Changing a nanobody's interface with PqqD

The nanobody covers a patch of bacterial coenzyme PQQ synthesis protein D (PqqD) where a strand runs beside a helix. The strand offers backbone hydrogen bonds, and the surface next to it mixes aromatic and aliphatic side chains with polar and charged ones.

Target sequence: MGKLERLAINDEGFIFDPETGNSYTVNKTGLFIIKLLKDGKNEEEIVKALTEEFEIGEDEAKRDLVDFLEQLRLYGLVEAQNV

Starting nanobody: EVQLVESGGGLVQPGGSLRLSCAASGFTVSSYNMGWFRQAPGQEREFVALINADDGSTDYSDSAKGRFTISRDNAKNTVYLQMNSLKPEDTGVYFCAAAHPFIYSPTGIGWNYWGQGTQVTVSS

All structures and outcomes here come from a model's predictions, and none is measured in an experiment. Residues are numbered sequentially along each chain, not by an antibody scheme. Each variant is made from, and compared with, the best design so far, called the template.

1. What does Phe102Tyr do, given that this residue in the binder's CDR3 loop rests against target Thr29, Asp64, Asp67 and Phe68 and pairs its backbone with Asn27? The variant is less likely to bind, by the model, and is set aside. It has no reliable placement on the target, possibly because the added hydroxyl is hard to fit where the ring sits.

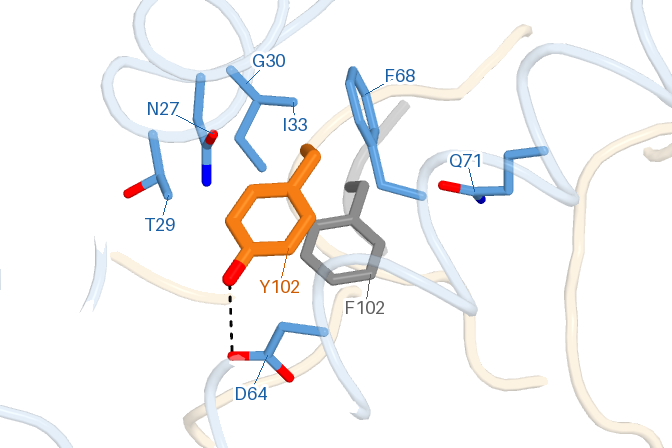
Phe102Tyr is shown with the old side chain in gray, the new one in orange and target residues, including Asn27, Thr29, Asp64 and Phe68, in blue. Here and below, any dashes link polar atoms that lie close in one sampled model; the discussion ignores those that don't recur across predictions.

2. Binder Ser105 touches target Tyr24 and Tyr75, and binder Asn112 hydrogen-bonds to Asp67 and Gln71, so what follows from Ser105Leu with Asn112Leu? The pair is expected to hurt, and the template stays. The model cannot settle on a complex. Leucine's side chain cannot make asparagine's hydrogen bonds, though extra bulk at 105 could also be responsible.

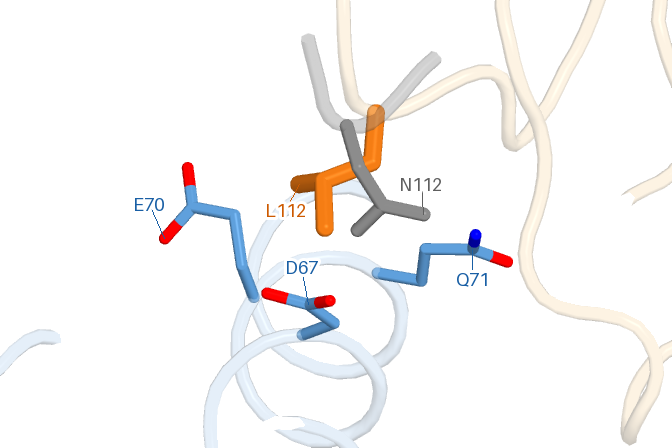
Asn112Leu is shown beside target Asp67, Glu70 and Gln71.

3. What about Asn33His with Thr107Met, where the CDR1 asparagine has no lasting target contact and the CDR3 threonine only grazes target Asn22 and Tyr75? By the model, this variant is far more likely to bind, and it becomes the template. Met107 lies against Asn22, while His33 still has no steady partner. Elsewhere, binder Gly26 gains a backbone hydrogen bond to target Arg63, binder Phe102 reaches Gln71, and binder Ile103 trades Val26 for Leu72. The longer, flexible methionine may cover the strand better, but its effect cannot be separated from that of His33.

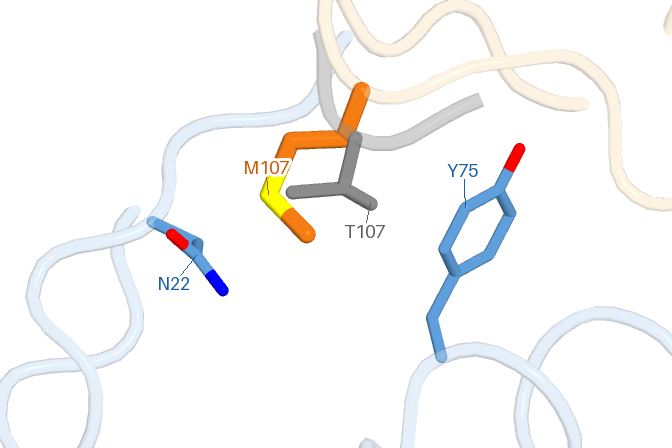
Thr107Met is shown with target Asn22 and Tyr75.

4. How does Tyr32Ile with Gly108Val fare, when the CDR1 tyrosine brushes target Arg63 and Asp67 and the CDR3 glycine's backbone hydrogen-bonds to Tyr75? The model rates it less likely to bind, so neither replacement is kept. The nanobody sits differently: Ile32 has no stable contact, while Val108 meets target Tyr24, Val26, Phe68, Gln71, Leu72 and Tyr75 and bonds through its backbone to Gln71. Valine seems to compete for the surface that binder Ile103 occupies in the template. A well-surrounded residue need not mean a better interface overall.

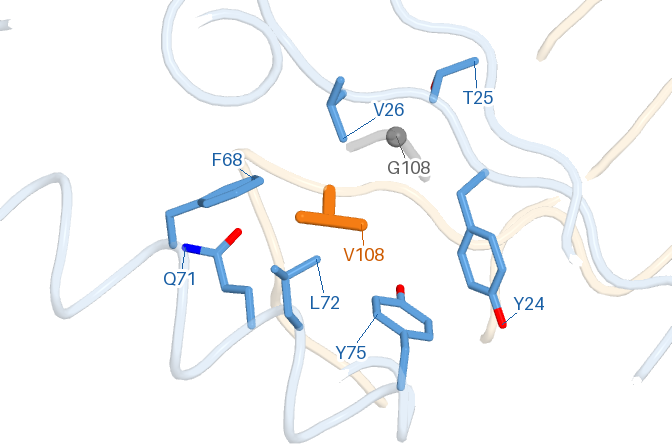
Gly108Val is shown near target Tyr24, Val26, Phe68, Gln71 and Tyr75, with the old binder laid onto the new pose.

5. Binder Asn112 and Tyr113 both hydrogen-bond to target Asp67, and Asn112 also to Gln71, so what comes of Asn112Val with Tyr113Pro? These replacements are expected to hurt greatly and are dropped. No dependable complex emerges. Both remove polar groups that face the target helix, and proline may also distort the end of CDR3.

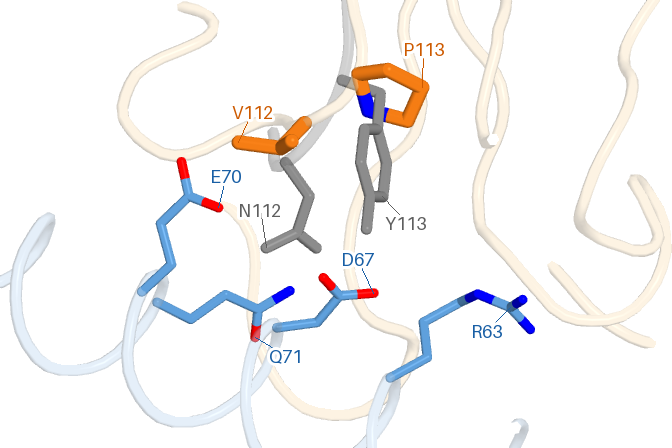
Asn112Val and Tyr113Pro are overlaid on the template's pose beside target Arg63, Asp67, Glu70 and Gln71.

6. What happens with Phe102Ala, at the binder ring that now touches target Thr29, Asp64, Asp67, Phe68 and Gln71? Binding becomes far less likely, by the model, and phenylalanine stays. The variant's position on the target is uncertain. Alanine could still offer its backbone to target Asn27, so the likely loss is the ring's packing, which a methyl group cannot supply.

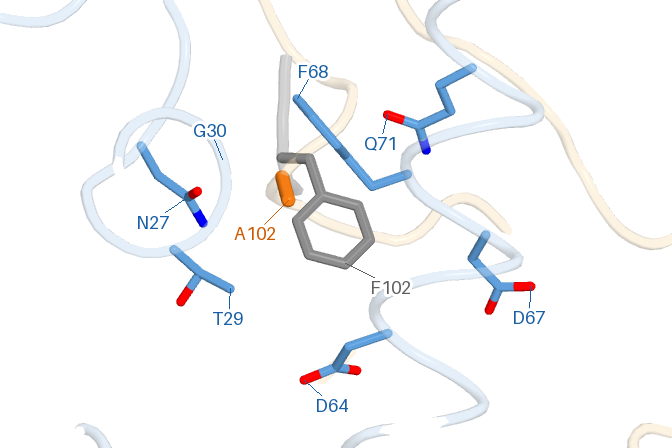
Phe102Ala is overlaid on the template's pose among target Asn27, Thr29, Asp64, Asp67, Phe68 and Gln71.

7. Binder Gly110 hydrogen-bonds through its backbone to target Gln71 and Tyr75, so what does Gly110Pro do to this part of CDR3? It is expected to help greatly and joins His33 and Met107 in the template. Pro110 gives up those bonds and nestles against Gln71, Leu74 and Tyr75, while binder Ile103 regains target Val26. The proline ring probably suits this largely nonpolar stretch of helix, and it may also hold the loop in a shape that fits.

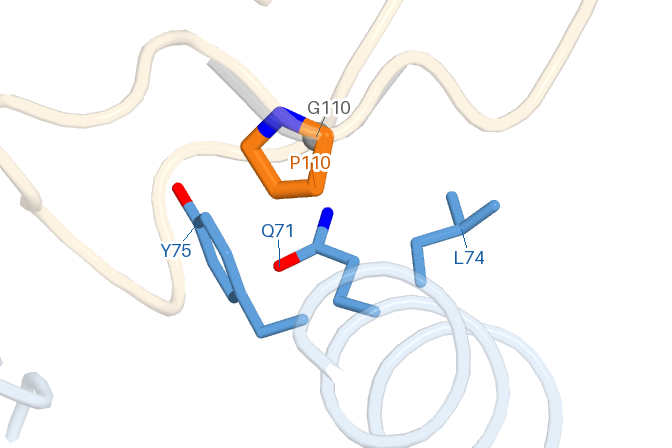
Gly110Pro is shown with target Gln71, Leu74 and Tyr75.

8. What is the effect of Tyr104Thr with Pro110Ile, when binder Tyr104 pairs backbones with target Thr25 and the proline touches Gln71, Leu74 and Tyr75? The variant is far less likely to bind, by the model, and is discarded. Thr104 keeps the backbone bond, but Ile110 touches only Leu74 and Tyr75. Binder Ile103 loses Val26, and binder Asn112 loses its bond to the Asp67 backbone and its packing against Gln71. The loop appears to loosen, and either replacement could be the cause.

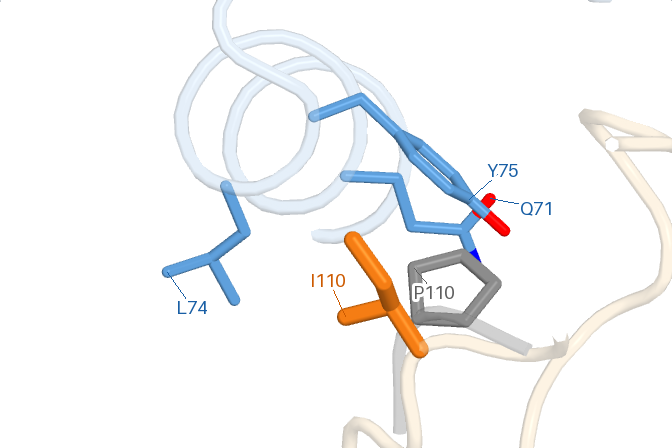
Pro110Ile is shown beside target Gln71, Leu74 and Tyr75.

9. Binder Phe27, in CDR1, makes only glancing contact with target Arg63, so how does Phe27Gln turn out? It is expected to hurt a great deal, and the template is unchanged. Gln27 skims Arg63 much as before, but neighboring Gly26 loses its backbone bond to that arginine. Phenylalanine may support the shape of CDR1, positioning a contact that another residue makes.

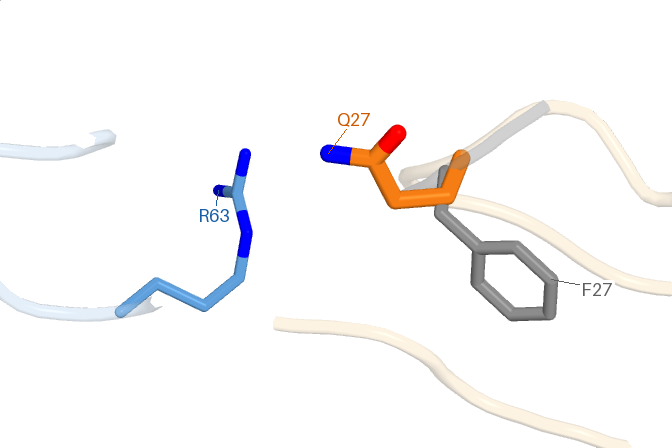
Phe27Gln is shown with target Arg63.

10. What if Phe102Asn puts a small amide where the binder's ring meets target Thr29, Phe68 and nearby helix residues? The model finds binding far less likely, and the replacement is rejected. It gives no trustworthy arrangement of the two proteins. As with alanine, the loss of a broad nonpolar surface is a plausible reason.

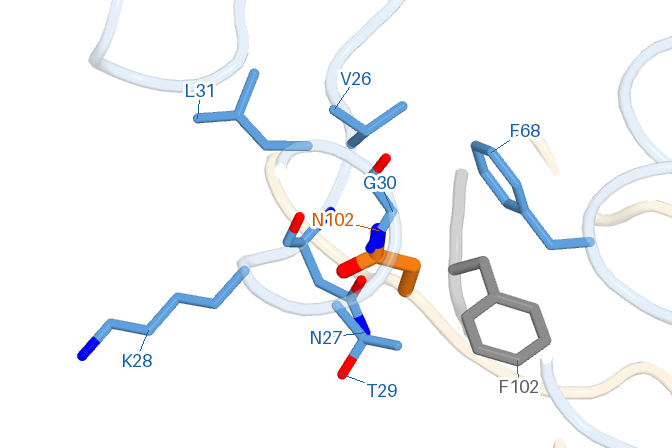
Phe102Asn is overlaid on the template's pose near target Val26, Asn27, Thr29 and Phe68.

11. And what if that same Phe102Asn comes with Ile103Val, shortening a binder side chain that touches target Tyr24, Val26, Phe68, Gln71, Leu72 and Tyr75? Together they are expected to hurt badly, and the template stands. Again the nanobody has no clear placement. Valine may fill the hydrophobic patch less fully, but Phe102Asn is so damaging alone that the valine's own effect is unknown.

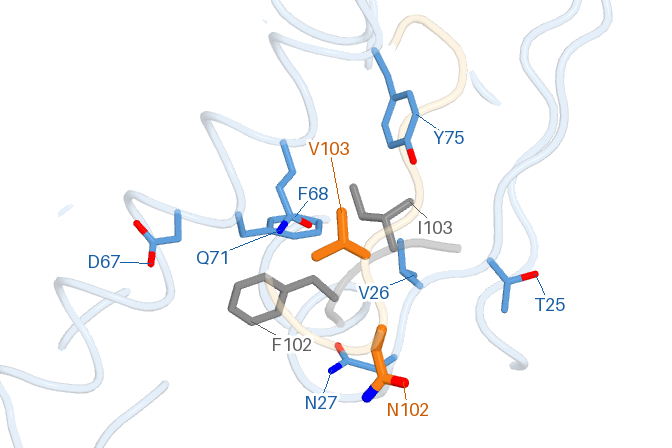
Phe102Asn and Ile103Val are overlaid on the template's pose near target Val26, Asn27, Phe68, Gln71 and Tyr75.

12. How does Phe102His with Met107His compare, given that binder Phe102 lies between target Thr29 and the helix and binder Met107 now touches Asn22, Tyr24 and Tyr75? This variant is far less likely to bind, by the model, and is not kept. His102 retains the backbone pairing and adds a hydrogen bond to target Asn27, but loses Asp67 and Gln71. His107 bonds to Asn22 and leaves both tyrosines. Binder Tyr32 and His100 also gain hydrogen bonds, to target Asp67 and Asp64 respectively. The new polar contacts apparently do not repay the lost packing.

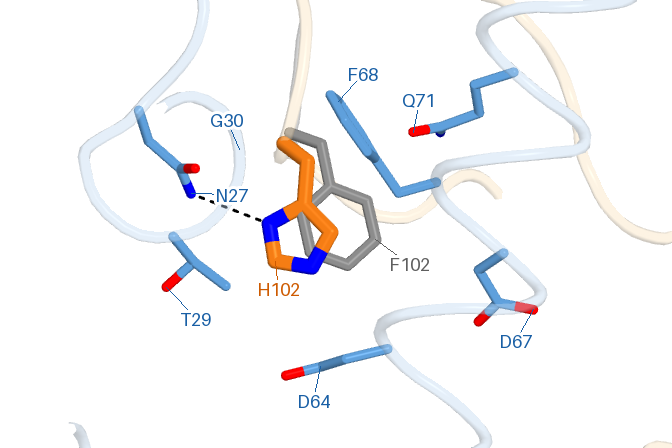
Phe102His is shown among target Asn27, Thr29, Asp64, Asp67, Phe68 and Gln71.

13. What comes of Phe102Arg with Tyr104Ile, where the binder's phenylalanine borders target Asp64, Asp67 and Phe68 and its tyrosine pairs backbones with Thr25? The combination is expected to hurt severely and is left behind. No convincing complex is predicted. Despite the nearby aspartates, the site seems to prefer a nonpolar ring to a positive charge, although Ile104 may share the blame.

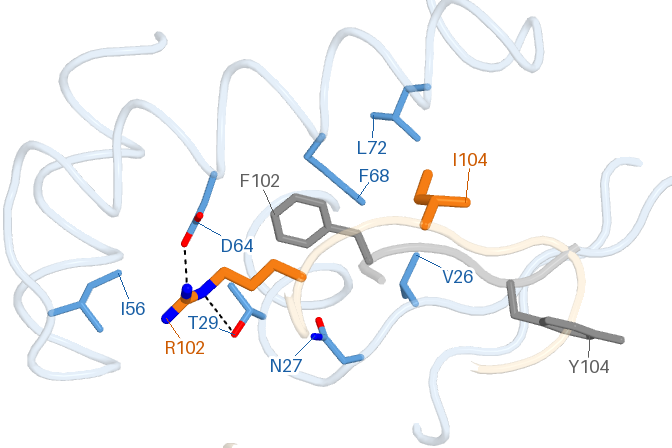
Phe102Arg and Tyr104Ile are shown with target Val26, Asn27, Thr29, Asp64 and Phe68.

14. Binder Tyr104 meets target Thr25 through its backbone, so what does Tyr104Arg do alone? By the model, it makes binding far less likely, and tyrosine is retained. Arg104 holds no consistent contact with the target. The side chain may influence how the loop lines up with the strand, but the contacts do not show how.

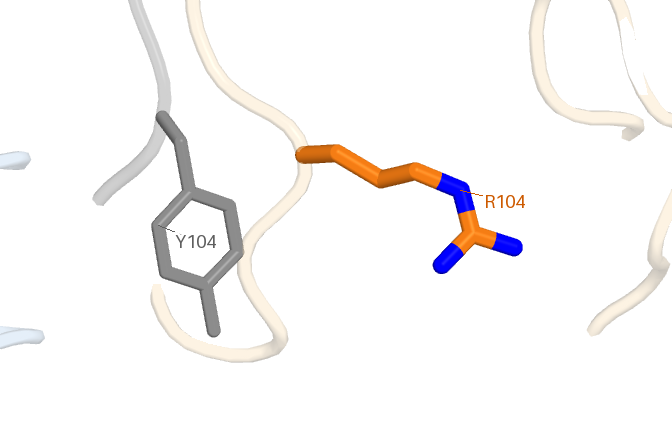
Tyr104Arg is shown with the old binder laid onto the new pose and no target residue close enough to draw.

15. What about Gly26Asn with Pro110Thr, changing the binder glycine whose backbone bonds to target Arg63 and the proline that rests on Gln71, Leu74 and Tyr75? They are expected to hurt considerably, and neither is carried forward. The binding geometry is unresolved. Glycine permits unusual backbone angles and proline restricts them, so either replacement could reshape its loop.

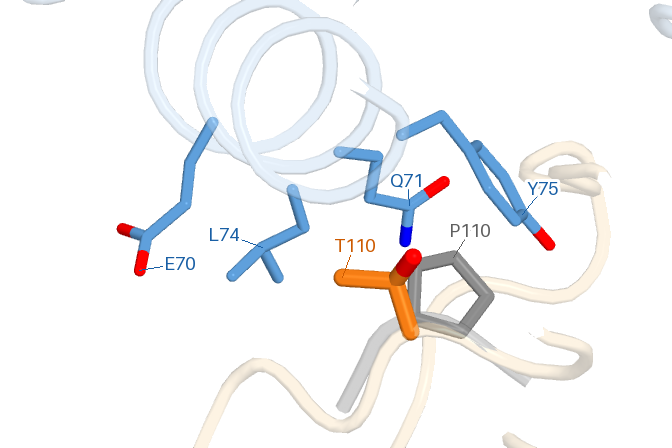
Pro110Thr is overlaid on the template's pose beside target Glu70, Gln71, Leu74 and Tyr75.

16. How does Phe102Glu with Pro110Ala fare, when the binder's phenylalanine touches target Asp64, Asp67 and Phe68 and its proline covers Gln71, Leu74 and Tyr75? The model judges the variant far less likely to bind, so the template holds. It cannot place the nanobody with any certainty. Glutamate may be repelled by the aspartates, and alanine offers less surface and rigidity than proline, but their shares cannot be told apart.

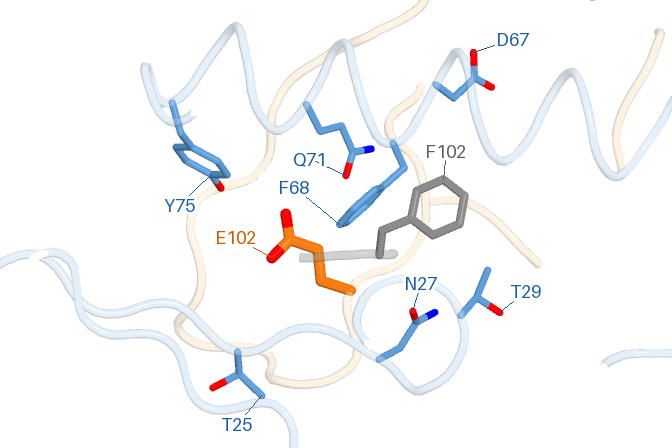
Phe102Glu is overlaid on the template's pose near target Asn27, Thr29, Asp67, Phe68 and Gln71.

The best design overall is variant 7, carrying Asn33His, Thr107Met and Gly110Pro. The model places it confidently and rates it far more likely to bind than the starting nanobody.

Final nanobody: EVQLVESGGGLVQPGGSLRLSCAASGFTVSSYHMGWFRQAPGQEREFVALINADDGSTDYSDSAKGRFTISRDNAKNTVYLQMNSLKPEDTGVYFCAAAHPFIYSPMGIPWNYWGQGTQVTVSS

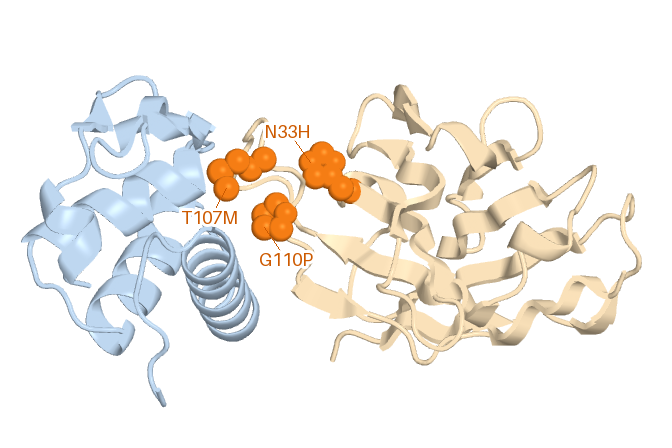
The whole final complex is shown with the target in pale blue, the binder in pale orange and the side chains that differ from the start as orange spheres.

Against this surface of PqqD, the predictions favor a CDR3 with a nonpolar center and hydrogen bonds around it. Binder Phe102 is preferred to every alternative tried, and Ile103 beside it covers the hydrophobic patch between strand and helix. The backbones of binder Phe102 and Tyr104 pair with target Asn27 and Thr25, and tyrosine remains the favored side chain at 104. Proline at binder position 110, against target Leu74 and Tyr75, is the one gain traced to a single replacement. Methionine at 107 covers target Asn22, Tyr24 and Tyr75, though its benefit is seen only together with His33.

At the edges, the predictions favor keeping polar Asn112 and Tyr113 on the binder facing target Asp67, and binder Gly26 and Phe27 near target Arg63. They argue against small, polar or charged residues at 102, against trading packing for extra hydrogen bonds, and against assuming that a side chain with little target contact is free to change.